The target is an ABM domain-containing protein from Actinomycetota: MLIIAGTLRIEKPATEEVLEACRKMMKATHEESGCIDYVFSVDPIDPTVIHVYERWENDESLQAHFSAPHMEPFRSSMASWGVYDQDILKFQIGSTDKLR

The starting nanobody, numbered sequentially, is the first template: EVQLVESGGGLVQAGGSLRLFCAASGFTVSSAVMAWLRQAPGKRREWVAYIQSSGEKVYADSVRDRFTISRDNAKNTVSLQMNSLKPEDTAIYFCAASLEPDSYFNFSENSYDHWGQGTQVTVSS

A model of the two together, with the target as the first chain:
């Protein structure tokens, strides 16, 4: 199991257009085999920060995601957001315990 | 031993065109994410365009429809055709590469591990 987590930073506060692009991407990605979680969230304090959180069953599912047909339109939309920094990490998960 | 060498920069009047070239060695450009970034005086280095190993091209909004990124696999080069140049395009232009295909979005300098020295483009009004 893999976690993809981090932040994107954009030049201006996230617009409704940005949020709608995120919704479309999340809905399409939830249909992919091996997708457990896929979330973009605007930071509630700083609206120029977008948090990324994903869970994937395995590396194969993640690699298939990078070539999914909905990925290209999403990258083209993101090109207009003014992303100037990204800090996104992949975590290999050895064990998972419920924290309540 | 990875090297990237840019060329083709210069001085041009607004409305003019330039073509930048990036010669790569130590890896195959078709197996990497190749990009152009630029740094204007007093600004952070900003992403301009990239081409993925798949051939997918993505452009920053400010250059869309004016700039074209291309690669020549036989020569192991990447180029940036810049048309309808504006004074705002004045910057040092850098060729950059990521050799790991799992770089996710590629929109910032953090996405790239290898860099050229840069080539100056100056657009006069």
């Amino acid at each position: 199991m893999l976690i993809i987590a981090g932040t994107l930073r954009i030049e201006k506060p996230a617009t409704e257009e940005v949020l709608e692009a995120c919704r479309k991407m999340m809905k399409a990605t939830h249909e992919e085999s091996g997708c457990i979680d896929y979330v973009f969230s605007v930071d509630p304090i700083d609206p120029t920060v977008i948090h990324v959180y994903e869970r994937w069953e395995n590396d194969e599912s993640l690699q298939a995601h990078f070539s999914a047909p909905h990925m290209e339109p999403f990258r083209s939309s993101m090109a207009s957001w003014g992303v100037y920094d990204q800090d996104i990490l992949k975590f290999q998960i050895g064990s998972t315990d419920k924290l309540r | 031993e990875v090297q990237l060498v840019e060329s083709g920069g210069g001085l041009v009047q607004a409305g003019g065109s330039l073509r930048l070239f990036c010669a790569a060695s130590g890896f195959t450009v078709s197996s990497a994410v190749m990009a152009w970034l630029r740094q204007a005086p007093g600004k952070r280095r900003e992403w301009v365009a990239y081409i993925q190993s798949s051939g997918e091209k993505v452009y920053a909004d400010s250059v869309r429809d004016r700039f074209t990124i291309s690669r020549d696999n036989a020569k192991n080069t990447v180029s940036l055709q810049m048309n309808s140049l504006k004074p705002e395009d004045t910057a040092i232009y850098f060729c950059a590469a990521s050799l790991e295909p799992d770089s996710y979005f590629n929109f910032s300098e953090n996405s790239y591990d290898h860099w050229g020295q840069g080539t100056q483009v100056t657009v006069s009004s």

All structures and binding outcomes here are computed predictions, and none has been measured.

Could changing glutamate 56 to aspartate and asparagine 110 to arginine hurt binding? Binder Glu56 forms a salt bridge with target Arg75, and binder Asn110 hydrogen-bonds to target Asp85 and Gln86.

Yes, predicted binding worsens, so the template stays. The arginine pairs with target Asp85 and Asp87, but this apparently cannot offset the lost hydrogen bonds and the bridge that the shorter aspartate gives up.

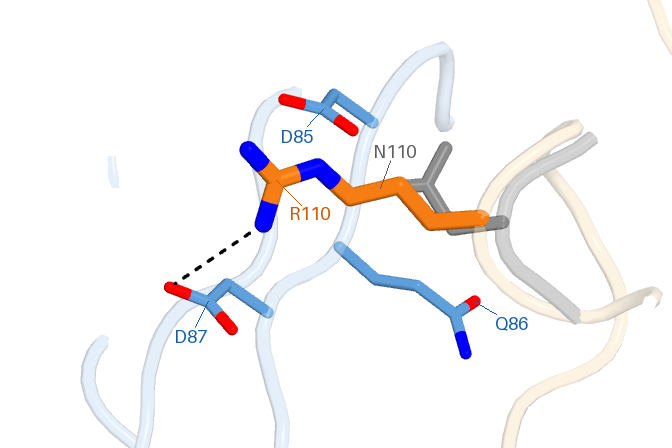
Asparagine 110 to arginine, old side chain gray and new orange, with target Asp85, Gln86 and Asp87 in blue. Here and below, any dashes link polar atoms that lie close in one sampled model; the text counts only contacts that most of the models share.

Does changing aspartate 102 to valine and asparagine 110 to threonine make a better binder? The aspartate rests against target Phe66, while the asparagine bonds to target Asp85 and Gln86.

No, the predictions are on par, and the template stands. Valine keeps the Phe66 contact. Threonine loses the asparagine's hydrogen bonds, though new backbone bonds elsewhere may compensate.

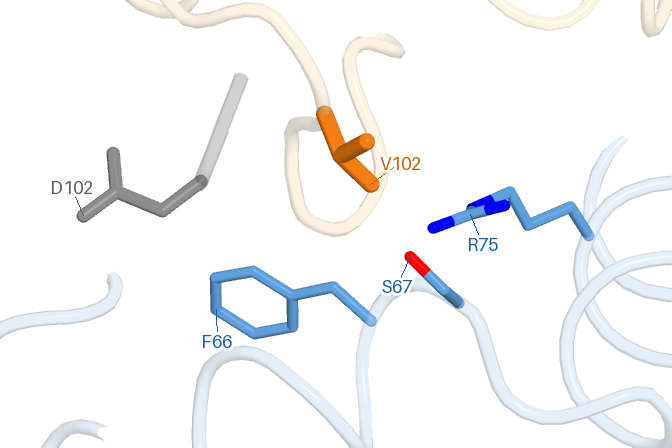
Aspartate 102 to valine, old binder overlaid on the new pose, with target Phe66, Ser67 and Arg75.

Good or bad for binding: glutamine 52 to phenylalanine, aspartate 102 to serine and tyrosine 112 to aspartate? The glutamine grazes target Arg75, the aspartate meets target Phe66, and the tyrosine makes no lasting contact.

Very bad, by prediction, so none is kept. Phenylalanine lies against target Arg75 and Ser76, but the pose shifts and binder Glu56 loses its salt bridge, which may contribute to the drop.

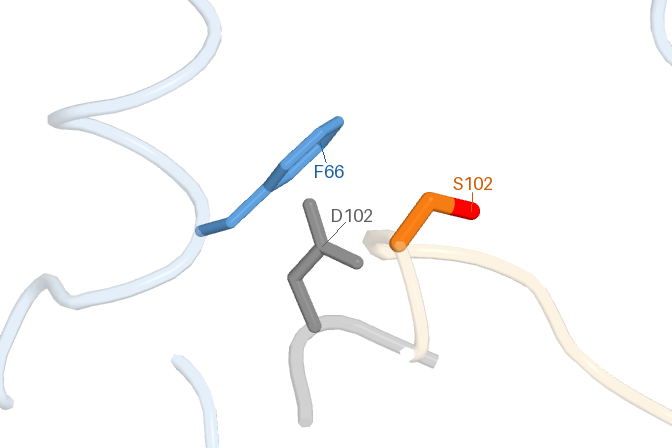
Aspartate 102 to serine, old binder overlaid on the new pose, with target Phe66.

Is changing aspartate 102 to phenylalanine cause for worry? The aspartate sits against target Phe66.

No, predicted binding is about the same, and the template stays. The ring finds no stable partner, suggesting that this contact matters little here.

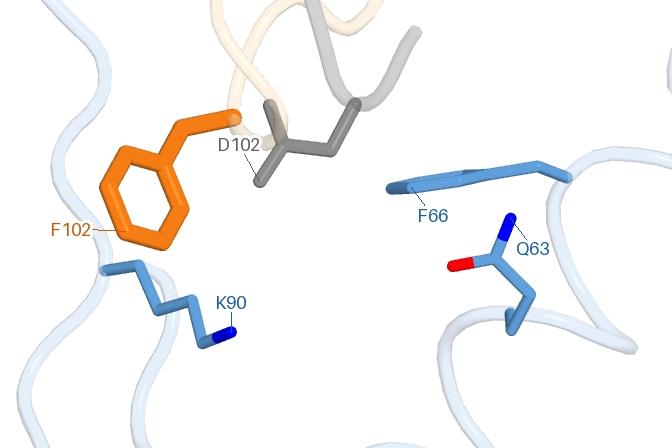
Aspartate 102 to phenylalanine, with target Gln63, Phe66 and Lys90.

Does a version changing lysine 57 to isoleucine and phenylalanine 105 to leucine beat the template? The lysine has no regular target partner, while the phenylalanine nestles among target Phe40, Phe74, Met78 and Ile88.

No, it is predicted to bind more poorly and is dropped. Leucine reaches target Met78 and Gln86 but probably fills the hydrophobic pocket less well.

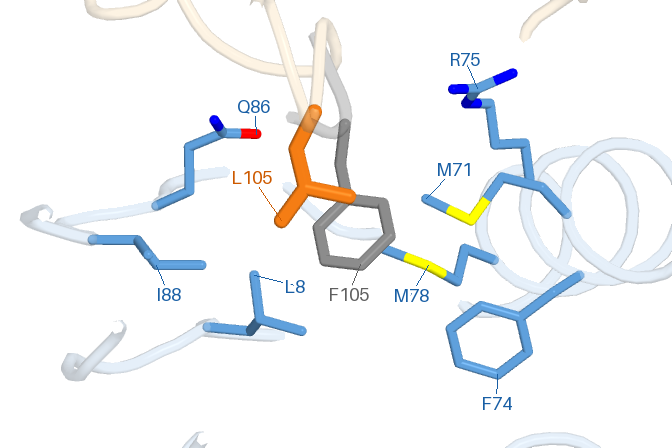
Phenylalanine 105 to leucine, with target residues including Phe74, Met78, Gln86 and Ile88.

Is it good or bad to change valine 58 to leucine and serine 111 to alanine? The valine only brushes target Arg75 and Ala79, and the serine hydrogen-bonds to target Gln86.

Good, the prediction says, and this becomes the template. Leucine reaches target Arg75 and Ser76 on a helix, while alanine settles against Gln86. Closer packing at either site could explain the gain.

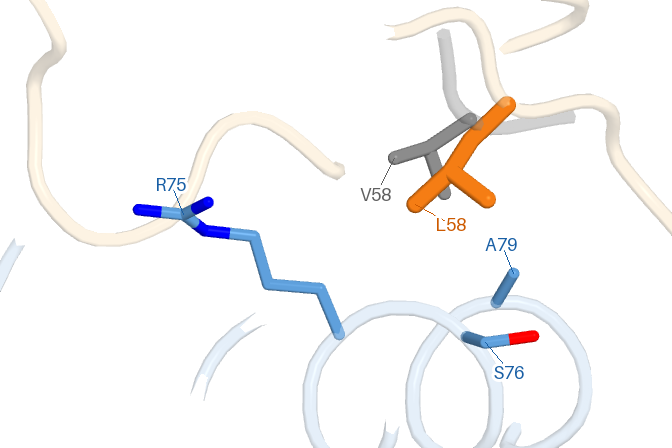
Valine 58 to leucine, with target Arg75, Ser76 and Ala79.

Might changing glutamine 52 to arginine spoil binding? This CDR2 glutamine hardly reaches target Arg75.

No, it is expected to enhance binding, and it joins the template. The new arginine lies against target Arg75 despite their like charges. Arginines can stack their flat ends, so added contact may outweigh repulsion.

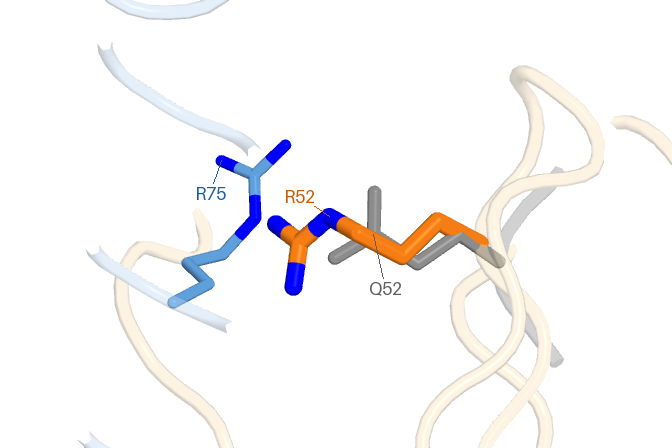
Glutamine 52 to arginine, with target Arg75.

Is the binder better after changing leucine 58 to isoleucine? The leucine touches target Arg75 and Ser76.

No, it is a poorer binder by prediction, so leucine stays. Isoleucine keeps Arg75 but loses Ser76. Like valine, it branches near the backbone, which seems to limit its reach.

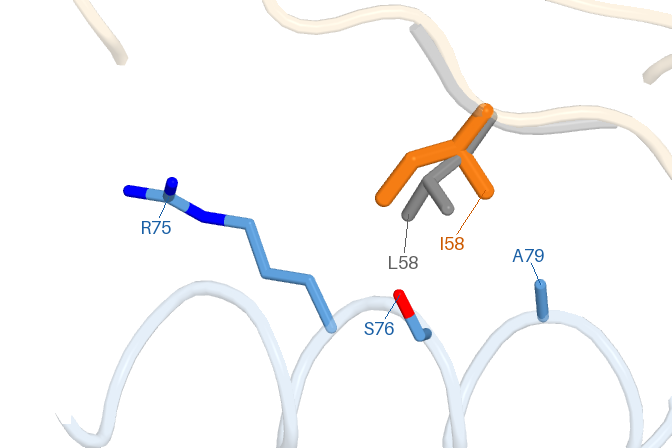
Leucine 58 to isoleucine, with target Arg75, Ser76 and Ala79.

Good or bad for binding: tyrosine 104 to methionine, phenylalanine 105 to glycine and serine 108 to alanine? In CDR3, the tyrosine hydrogen-bonds to target Tyr38, Glu54 and His65, the phenylalanine fills the hydrophobic pocket, and the serine lies along target Tyr84 to Gln86.

Good, as modelled, and all three enter the template. Methionine lodges among target Leu8, Phe40, Val52 and Met78, while glycine and alanine make backbone hydrogen bonds to target Gln86. Removing the phenylalanine ring may make room for methionine, though no single change can be credited.

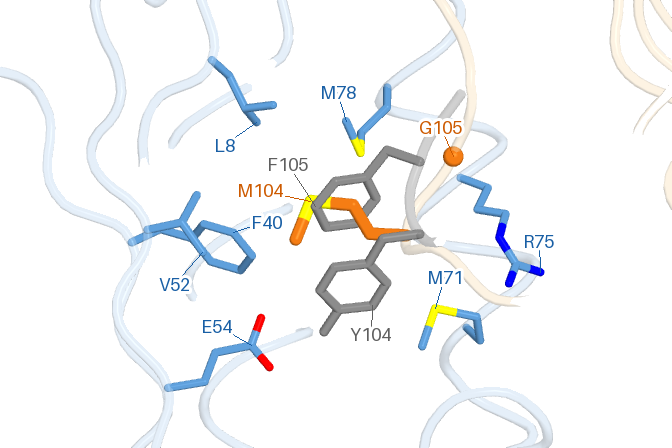
Tyrosine 104 to methionine and phenylalanine 105 to glycine, with target residues including Leu8, Phe40, Val52 and Met78.

Should we worry about changing arginine 52 to tryptophan? The arginine leans on target Arg75.

Yes, predicted binding falls sharply, and arginine stays. Tryptophan still touches Arg75, while binder Asp102 loses target Gln63 and Phe66. The contacts do not clearly explain so large a fall.

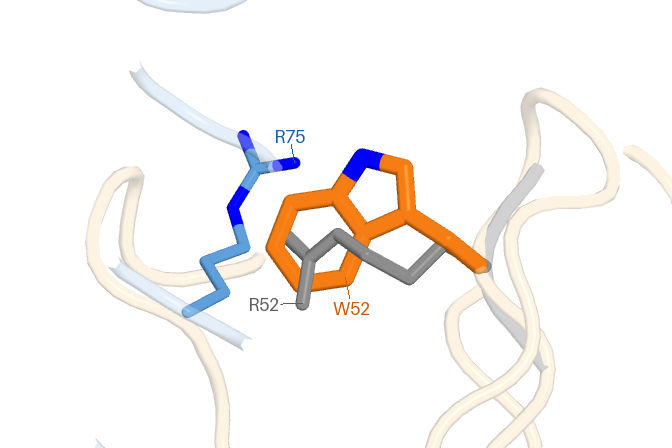
Arginine 52 to tryptophan, with target Arg75.

Does changing arginine 52 to lysine, glutamate 56 to aspartate and aspartate 102 to phenylalanine improve on the template? The first two engage target Arg75, and the third touches target Gln63 and Phe66.

No, computed binding is poorer, and the template holds. Lysine gains a salt bridge to target Glu72, but the bridge to Arg75 and the hydrogen bond to Gln63 disappear, perhaps at greater cost.

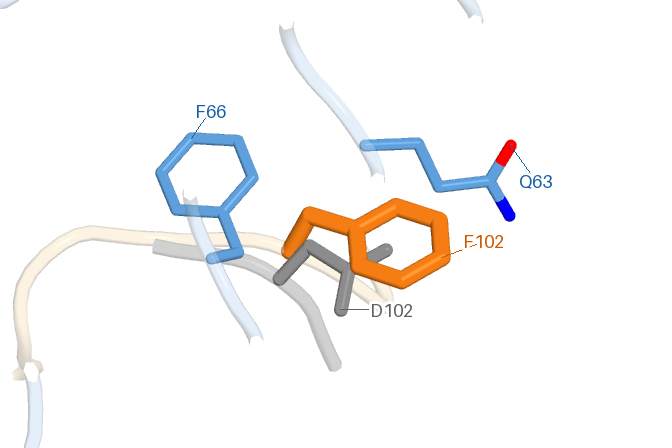
Aspartate 102 to phenylalanine, with target Gln63 and Phe66.

Is it good or bad to change tyrosine 59 to leucine and phenylalanine 107 to glutamine? The tyrosine skims target Ala79, while the phenylalanine presses against target Arg75, Met78, Ala79 and Val83.

Very bad, the prediction says, and both are discarded. Leucine still only skims Ala79. Glutamine hydrogen-bonds to the target helix backbone but keeps only Met78 as a packing partner, so lost hydrophobic contact is a likely cause.

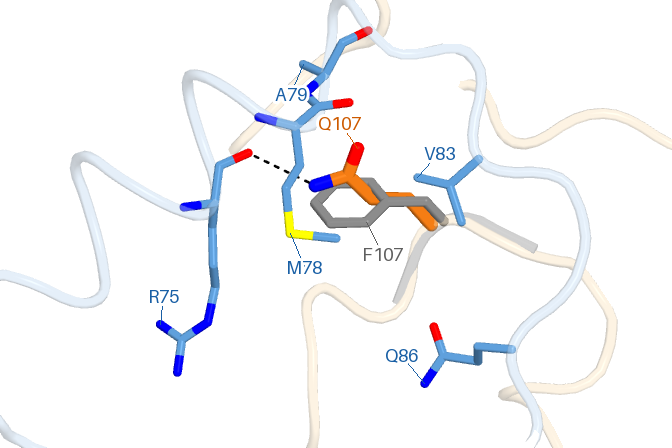
Phenylalanine 107 to glutamine, with target Arg75, Met78, Ala79, Val83 and Gln86.

Could changing leucine 58 to alanine and methionine 104 to tyrosine damage binding? The leucine meets target Arg75 and Ser76, and the methionine occupies the hydrophobic pocket.

Yes, binding is predicted to worsen, so neither is kept. Alanine scarcely reaches the helix. Tyrosine regains hydrogen bonds to target Tyr38 and Glu54, but with glycine next to it, the pocket is probably left underfilled.

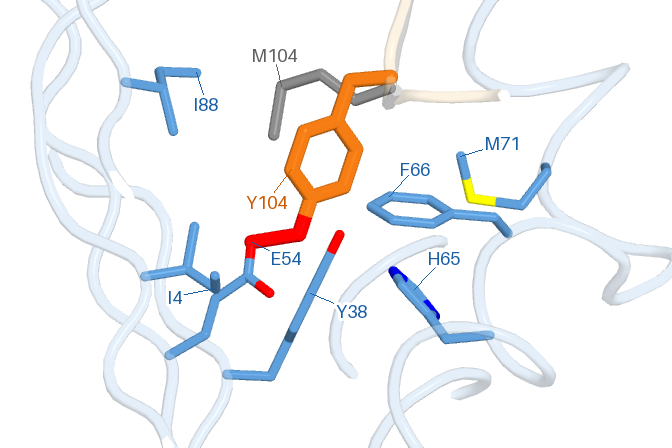
Methionine 104 to tyrosine, with target residues including Tyr38, Glu54, Met71 and Ile88.

Is a version changing tyrosine 50 to tryptophan and serine 103 to threonine the better binder? The tyrosine grazes target Arg75, with which the serine makes a backbone hydrogen bond.

No, it is modelled as poorer and set aside. Tryptophan meets Arg75 and threonine meets target Phe66, but the serine's bond and the contacts of binder Asp102 vanish, suggesting a less favorable loop position.

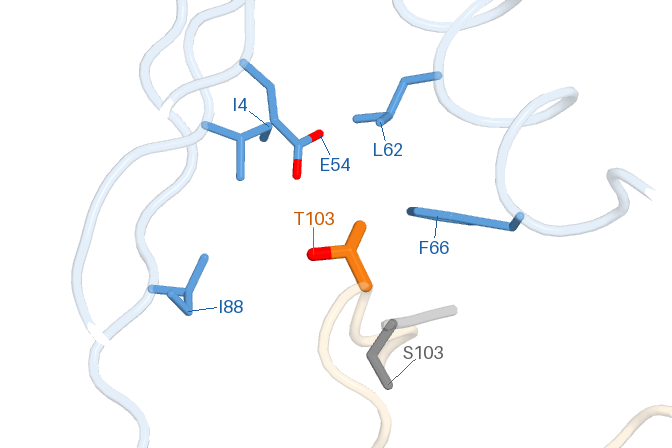
Serine 103 to threonine, with target residues including Leu62 and Phe66.

Good or bad for binding: asparagine 106 to serine and alanine 108 to asparagine? The asparagine brushes target Gln86, and the alanine fits against the target strand from Tyr84 to Gln86.

Very bad, by prediction, and the template stays. Serine still only brushes Gln86. The new asparagine hydrogen-bonds to Gln86 in place of alanine's backbone bond, and binder Asp102 loses its contacts. Extra bulk beside the strand may displace the loop.

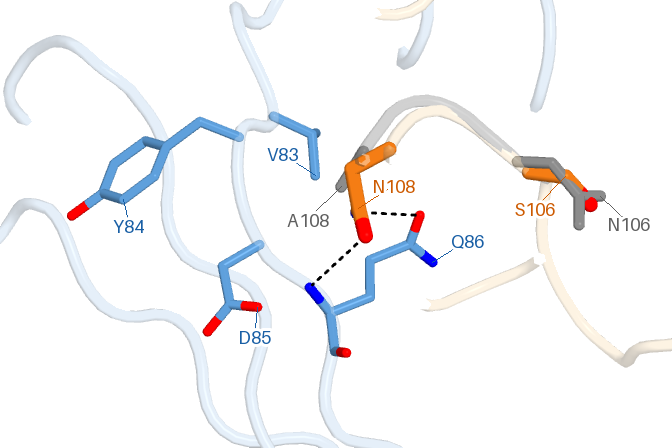
Alanine 108 to asparagine and asparagine 106 to serine, with target Val83 through Gln86.

Might changing phenylalanine 107 to leucine harm binding? The ring spans target Arg75, Met78, Ala79 and Val83.

Yes, predicted binding weakens, and phenylalanine stays. Leucine holds Met78 and Val83 but loses Arg75 and Ala79, so it seems too small for this patch.

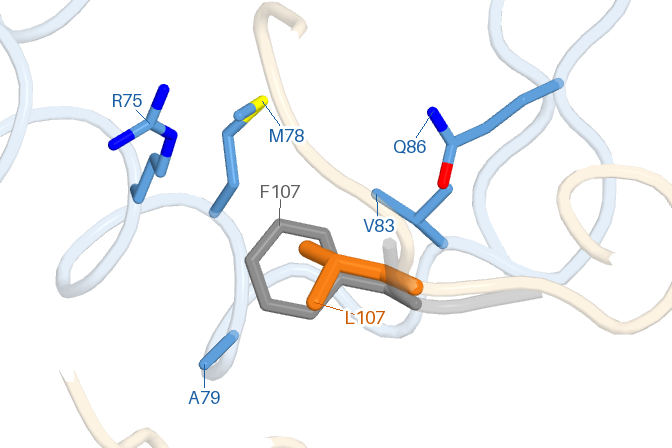
Phenylalanine 107 to leucine, with target Arg75, Met78, Ala79, Val83 and Gln86.

The best design comes from the ninth step and is predicted to bind far better than the start. It carries Arg52, Leu58, Met104, Gly105, Ala108 and Ala111: EVQLVESGGGLVQAGGSLRLFCAASGFTVSSAVMAWLRQAPGKRREWVAYIRSSGEKLYADSVRDRFTISRDNAKNTVSLQMNSLKPEDTAIYFCAASLEPDSMGNFAENAYDHWGQGTQVTVSS

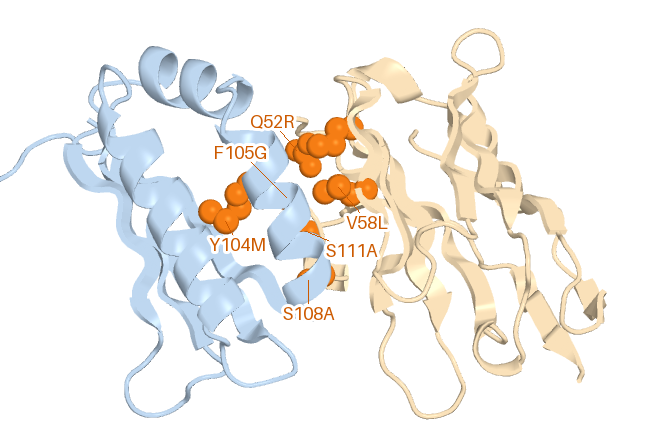
The final complex, target pale blue and binder pale orange, with side chains that differ from the start as orange spheres.

The predictions favor a binder that engages three parts of this target. For the hydrophobic surface around target Met78, they favor binder Met104 paired with Gly105, and a large aromatic ring at binder position 107. Along the target strand from Tyr84 to Gln86, they favor backbone hydrogen bonds, small binder residues at 108 and 111, and binder Asn110. At the helix bearing target Arg75, they favor the reach of binder Arg52, Glu56 and Leu58. The binder's framework residues Arg44, Trp47 and Asp61 also make contact, though no step tests them.

On the binder, the predictions argue against aromatic residues at 52, a shorter acid at 56, short or beta-branched residues at 58, a smaller or polar residue at 107, extra bulk at 108, and any pairing at 104 and 105 that leaves the pocket underfilled. Several of these lessons rest on changes made together. The clearest, each tested alone, favor arginine at 52, leucine at 58 and phenylalanine at 107.